# Fitting a nanobody to a Bacillaceae tRNA methyltransferase

The surface this nanobody covers is a patch of phenylalanines and other hydrophobic side chains, bordered by exposed backbone and a lysine-rich tail. It belongs to a tRNA methyltransferase from Bacillaceae, and the sequence used may be just one domain of that protein. All structures and binding outcomes here are computed rather than measured.

Target: MKIFENIVNHKVNNITGEELLKYAEPFKLEITKSQANKIAQYLRSTKVNIFDDKERVVLVKEIAKIAGPETAKEVNKLFVLFTKDKKK

Starting nanobody: DVQLVESGGGLVQPGGSLRLSCAASGFISSIVVMGWFRQAPGKEREFIGAIIPKAGEPFYAVSVKGRFTISRDNSKNTLYLQMNSLRPEDTAVYYCAAGVSLRNFEENADYWGQGTLVTVSS

The two are predicted to dock like this:
């Protein structure tokens, strides 16, 4: 329904491993090329809505399996920062 | 907190071009999204497009895709809207907006400029 949120989800769900590594650098996330490719493949196959709290939790758990719990924790902080609900 | 100041509005002929600027100041480290909206007389406010500063790639509403370009000068904390192939229906007050969250930005941005009038008329 929301045009802007749909565009953001589309970008996330079509991100490449190389783009993910590029975006991870400024946040000092320690992700290898292999891990980035696996995360990108998961996103493409699953089509996550990052604005849905339940779907986002599942994504963070998958990131923890691929890249470890500390990386997943830092990624979760970024998701929360960008998608926090300001109306409630 | 955060102040947004638009400039560059004015009168332009159909088919013409105009470039709007939005200077941001204050506590801008909290901003995760910036964008442009417009409101024609008697109409509801319309989302034009946005950019996520850290991601760098802009997003556009269908109504302006291909004619308008959003860009940002990181060194000046300034957001731009380049409008080409202008039409009378583009006549509106154009607002710069900023949000601390991507959620509901389209419906209720956190910070707004005062607006700058663009009139497209022969």

Residues are numbered sequentially along each chain, without an antibody numbering scheme. Each step edits the reference, the best design so far, and its edits carry forward only if they bring a predicted gain.

## CDR3 and the two ends of the target

The first step is E106L, in the binder's CDR3 loop. Glu106 hydrogen-bonds to the backbone of target Ile3 and Phe4 and rests against Ile3. The result is a large predicted loss, with no reliable binding arrangement. Backbone NH groups at the start of a helix often lack partners, so a carboxylate probably suits this spot in a way leucine cannot.

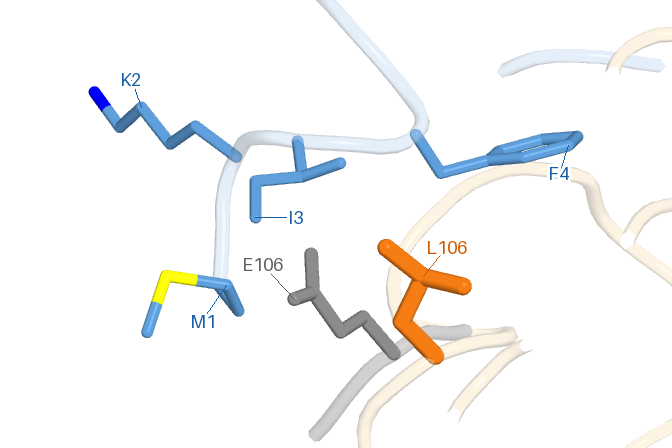
E106L beside target Met1, Lys2, Ile3 and Phe4, with the old side chain gray, the new one orange and the target blue. The close-ups each come from a single predicted structure, whose polar contacts are dashed; the text follows the consensus of the predictions, so the two can differ.

Next come F59L, S101T and N104Y. Binder Phe59 touches target Phe4 and Ile7, Ser101 hydrogen-bonds to the backbone of target Phe82 and Lys84, and Asn104 bonds to target Lys2 and, through its backbone, Glu5. This is a better predicted binder and becomes the reference. Leu59 keeps the Ile7 contact, Thr101 preserves serine's bonds, and Tyr104 trades Lys2 for target Asp85, which it both touches and hydrogen-bonds to. No edit can be credited alone.

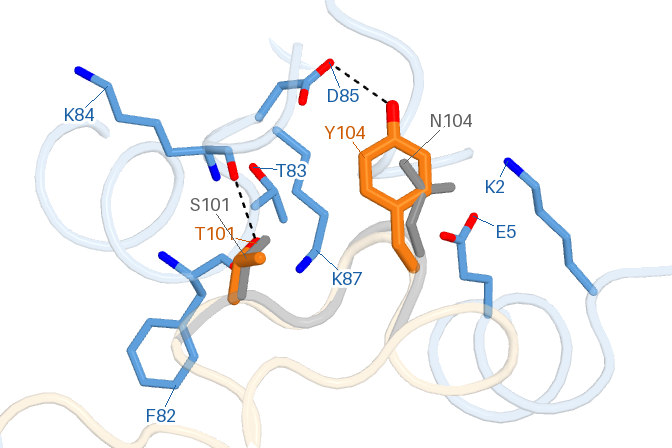
S101T and N104Y near target Lys2, Glu5, Phe82, Lys84 and Asp85.

N108E and D110N change two binder residues that now have no stable target contact. Predicted binding is essentially unchanged. Glu108 bonds to target Lys86 through its backbone, Asn110 only grazes that lysine, and binder Glu57 ends up near the like-charged target Glu19.

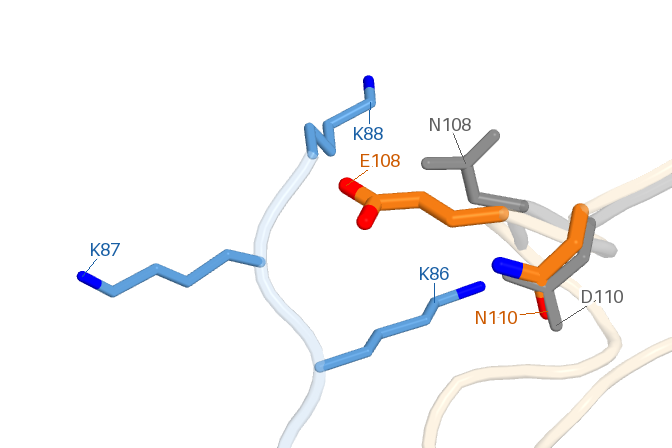
N108E and D110N beside target Lys86, Lys87 and Lys88.

R103W is paired with N108E. While Asn108 has no steady partner, Arg103 forms a salt bridge with target Asp53, bonds to the backbone of target Phe51 and Thr83, and lies against those two and Asp85. The pair is expected to hurt badly, and no dependable pose emerges. Since N108E was just tolerated, suspicion falls on tryptophan, which is bulky and lacks arginine's charge.

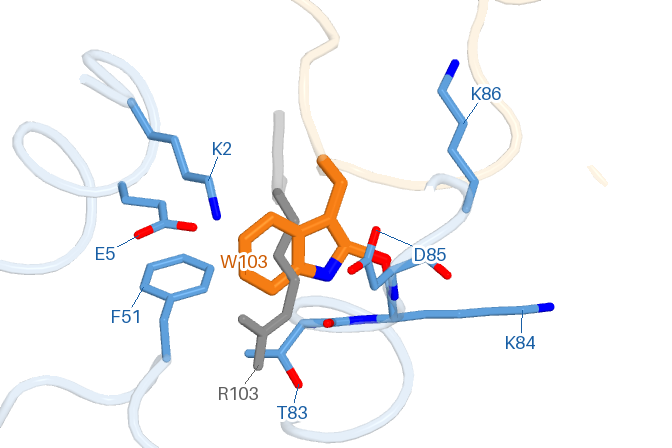
R103W with target Phe51, Thr83, Asp85 and their neighbors.

## The phenylalanine patch and its rim

V32L enlarges a CDR1 residue that sits against target Phe82. The design is a poorer predicted binder. Leu32 also reaches target Leu81, and binder Leu59 gains contacts, but Arg103 no longer lies against target Phe51. The extra bulk may shift how the nanobody sits.

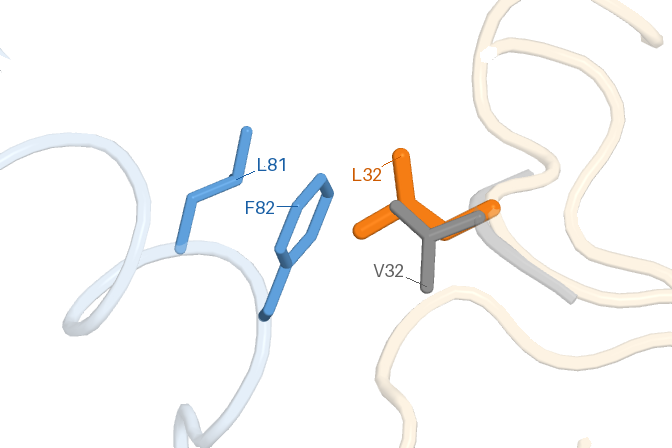
V32L next to target Leu81 and Phe82.

L102I comes with N108Y, at the unengaged Asn108. Leu102 nestles among target Phe4, Phe51 and Phe82, its backbone bonded to that of Phe82. A large predicted loss follows, with no trustworthy placement. Isoleucine branches closer to the backbone and may fit this aromatic cluster poorly, though Tyr108 could contribute.

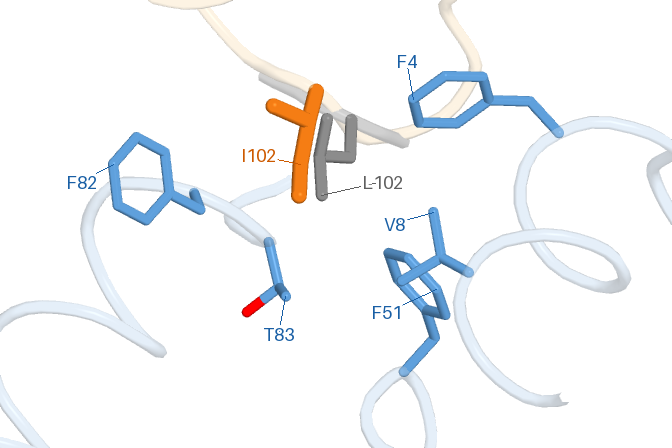
L102I among target Phe4, Val8, Phe51, Phe82 and Thr83.

R103I, Y104N and N108E replace the arginine that bridges to target Asp53, the tyrosine on target Asp85 and the free Asn108. Together they are expected to hurt. Ile103 still touches target Phe51 and Thr83 but loses the salt bridge and hydrogen bonds, while Asn104 returns to target Lys2 and Glu108's backbone bonds to target Lys86. The lost polar contacts are a plausible cause.

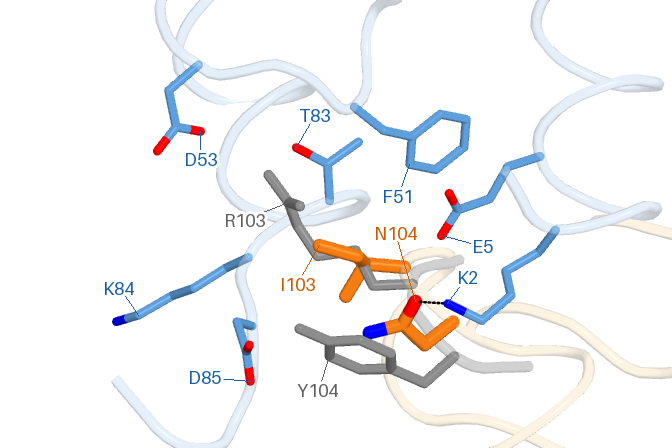
R103I and Y104N near target Lys2, Phe51, Asp53, Thr83 and Asp85.

Another step combines Y104R, N108E and D110Q. Of the old residues only Tyr104 has steady partners, target Glu5 and Asp85. The prediction stays about level. Arg104 keeps the backbone bond to Glu5 and loses Asp85, Gln110 brushes the target's tail, and binder Ala55 meets target Tyr23. Tyrosine appears replaceable at 104, at least in this combination.

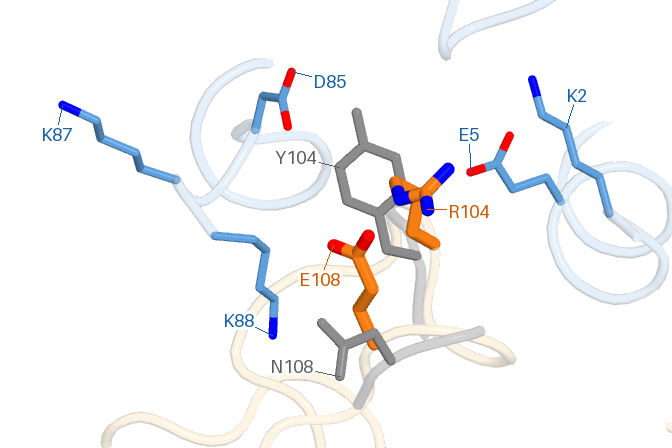
Y104R and N108E with target Lys2, Glu5, Asp85, Lys87 and Lys88.

V32Q and L102V alter two residues that touch target Phe82, with Leu102 also meeting Phe4 and Phe51. This is a far poorer predicted binder, and its position on the target is uncertain. A polar amide and a shortened side chain probably both cover the rings less well, but their effects cannot be separated.

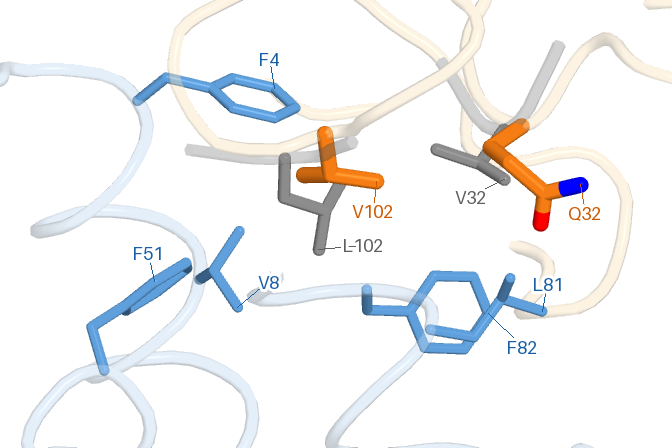
L102V and V32Q around target Phe4, Val8, Phe51, Leu81 and Phe82.

## Exposed backbone and the residues around target Phe4

E106Y replaces the glutamate bonded to the backbone of target Ile3 and Phe4. The predicted loss is large. Tyr106 lies against target Met1, Ile3 and Phe4, but those hydrogen bonds vanish, as does the one from binder Tyr104 to target Glu5. Taken with E106L, this suggests that nonpolar contact cannot substitute for capping the helix.

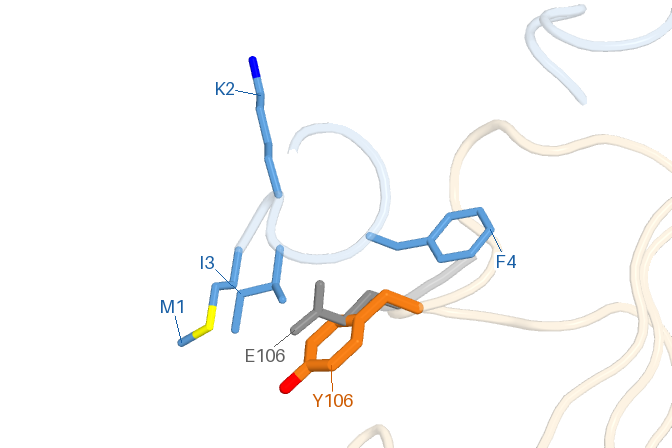
E106Y beside target Met1, Lys2, Ile3 and Phe4.

A50G removes a methyl group that touches target Phe4, while N108M changes a residue with no stable contact. The combination is expected to hurt. Gly50 has no steady partner and Arg103 stops leaning on target Phe51, although Met108's backbone bonds to target Lys86. Glycine may loosen the base of CDR2, but it is not tested alone.

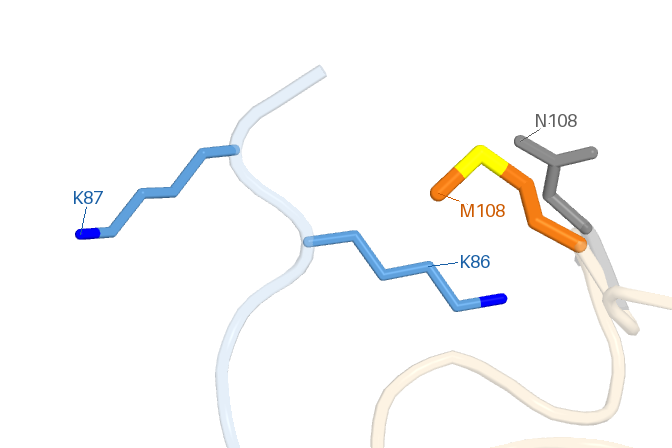
N108M near target Lys86 and Lys87.

T101Y puts a ring where threonine bonds to the backbone of target Phe82 and Lys84. Predicted binding falls sharply, leaving no reliable complex. Serine and threonine both hold a hydroxyl close to the main chain, whereas tyrosine probably holds it too far out and crowds the site.

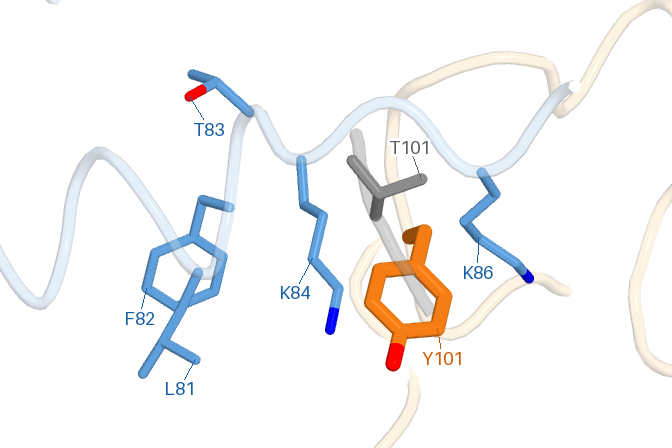
T101Y against target Leu81, Phe82, Thr83, Lys84 and Lys86.

L102F, R103I and F105I rework the middle of CDR3. Leu102 sits among the target's phenylalanines, Arg103 bridges to target Asp53, and Phe105 touches target Phe4. The design is a much poorer predicted binder and cannot be placed with confidence. R103I still allowed a pose earlier, so the changed shapes at 102 or 105 probably add to the damage.

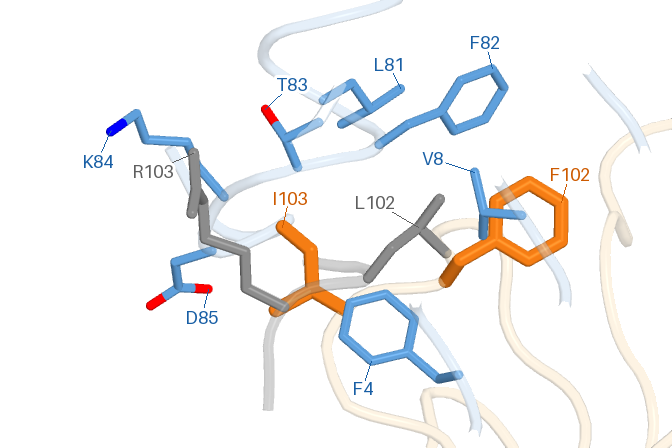
R103I and L102F near target Phe4, Val8, Phe82, Thr83 and Asp85.

## CDR2 and the neighboring CDR3 contacts

P58T changes a CDR2 proline with no stable target contact. It brings a predicted gain and joins the reference. Thr58 has no steady partner either, but binder Ile52 now meets target Phe82 and Ala55 meets target Phe27, while Ala50 leaves target Phe4. Releasing proline's backbone constraint may let the loop settle more favorably.

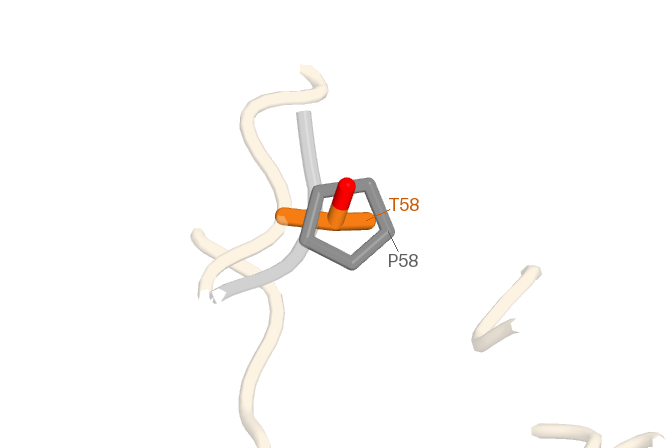
P58T, with no target residue close enough to be drawn.

L59V shortens a side chain that now touches target Ile7 and Lys11. The edit is expected to hurt. Val59 keeps both contacts and adds target Phe4, which binder Ala50 also regains, so the contacts do not explain this result.

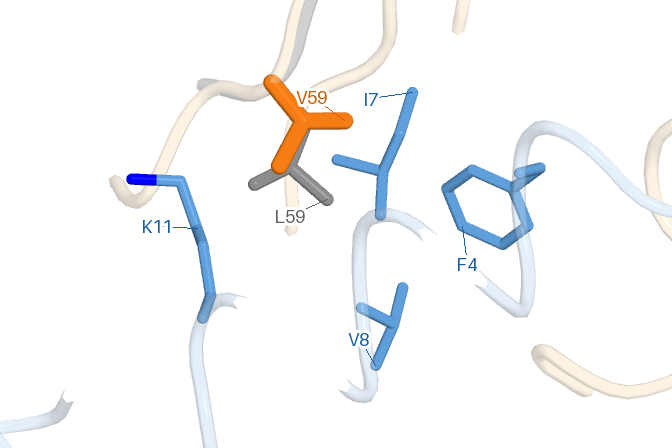
L59V beside target Phe4, Ile7, Val8 and Lys11.

T101W and E106V replace two residues bonded to target backbone, Thr101 at Phe82 and Lys84 and Glu106 at Ile3 and Phe4. The outcome is a large predicted loss, with no credible pose. Neither new side chain is likely to reproduce those bonds, in line with the single edits at both positions.

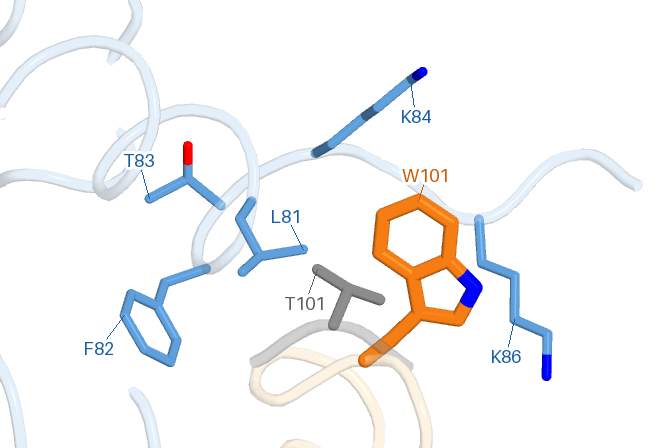
T101W against target Leu81, Phe82, Thr83, Lys84 and Lys86.

I52V trims one carbon from the binder isoleucine resting on target Phe82. It is expected to hurt severely, and the binding arrangement becomes uncertain. Valine may fall short of the ring or support CDR2 less well, though that contact alone hardly explains so large an effect.

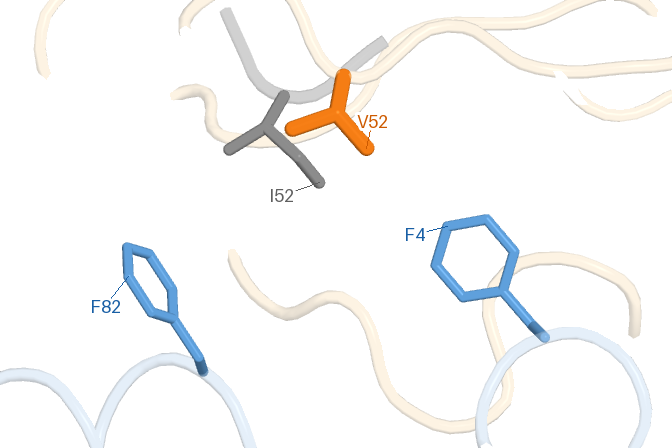
I52V near target Phe4 and Phe82.

E57A is combined with N108D. Glu57 forms a salt bridge with target Lys11 and a hydrogen bond with target Tyr23, while Asn108's backbone now bonds to target Lys86. The pair yields a predicted gain and is kept. Ala57 rests against Tyr23, Thr58's backbone bonds to Lys11, and Leu59 reaches target Phe4, though Tyr104 loses its bond to target Glu5. Asp108 retains the Lys86 bond. Alanine may let CDR2 sit closer, and aspartate may suit the positive tail, but either could account for the gain.

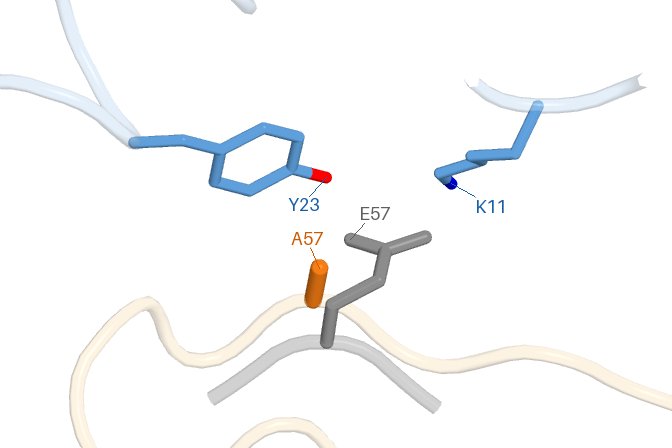
E57A beside target Lys11 and Tyr23.

## The whole interface

The best design carries E57A, P58T, F59L, S101T, N104Y and N108D. It is a far better predicted binder than the start, with a confidently modelled interface.

Final nanobody: DVQLVESGGGLVQPGGSLRLSCAASGFISSIVVMGWFRQAPGKEREFIGAIIPKAGATLYAVSVKGRFTISRDNSKNTLYLQMNSLRPEDTAVYYCAAGVTLRYFEEDADYWGQGTLVTVSS

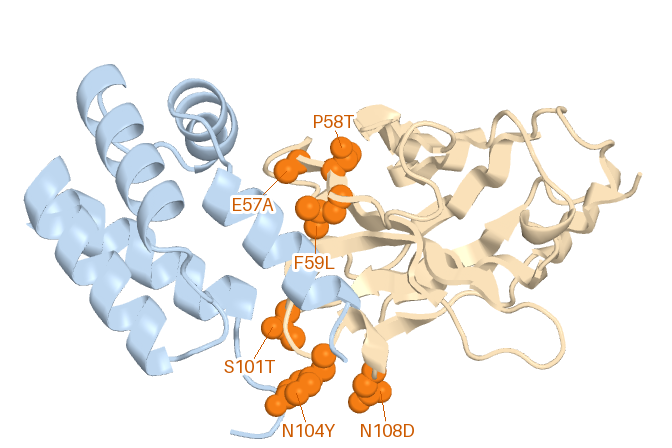
The final complex, with the target pale blue, the binder pale orange and side chains that differ from the start as orange spheres.

The predictions favor a closely fitted hydrophobic center. Binder Leu102 sits among target Phe4, Phe51 and Phe82, supported by Val32 and Ile52 on Phe82 and by Phe47, Leu59 and Phe105 on Phe4. Shape matters here, since even V32L, I52V and L59V each bring a predicted loss.

Around that center, they favor polar side chains that bond to target backbone: a small hydroxyl at binder position 101, glutamate at 106, and arginine at 103, which also pairs with target Asp53. Binder positions 104, 108 and 110 appear more forgiving. In CDR2, threonine is preferred to proline at 58, and alanine at 57 is favored when paired with aspartate at 108. The changes to avoid are resizing the central side chains and swapping the backbone-binding residues for aromatic or aliphatic ones, even when the replacement touches more of the target.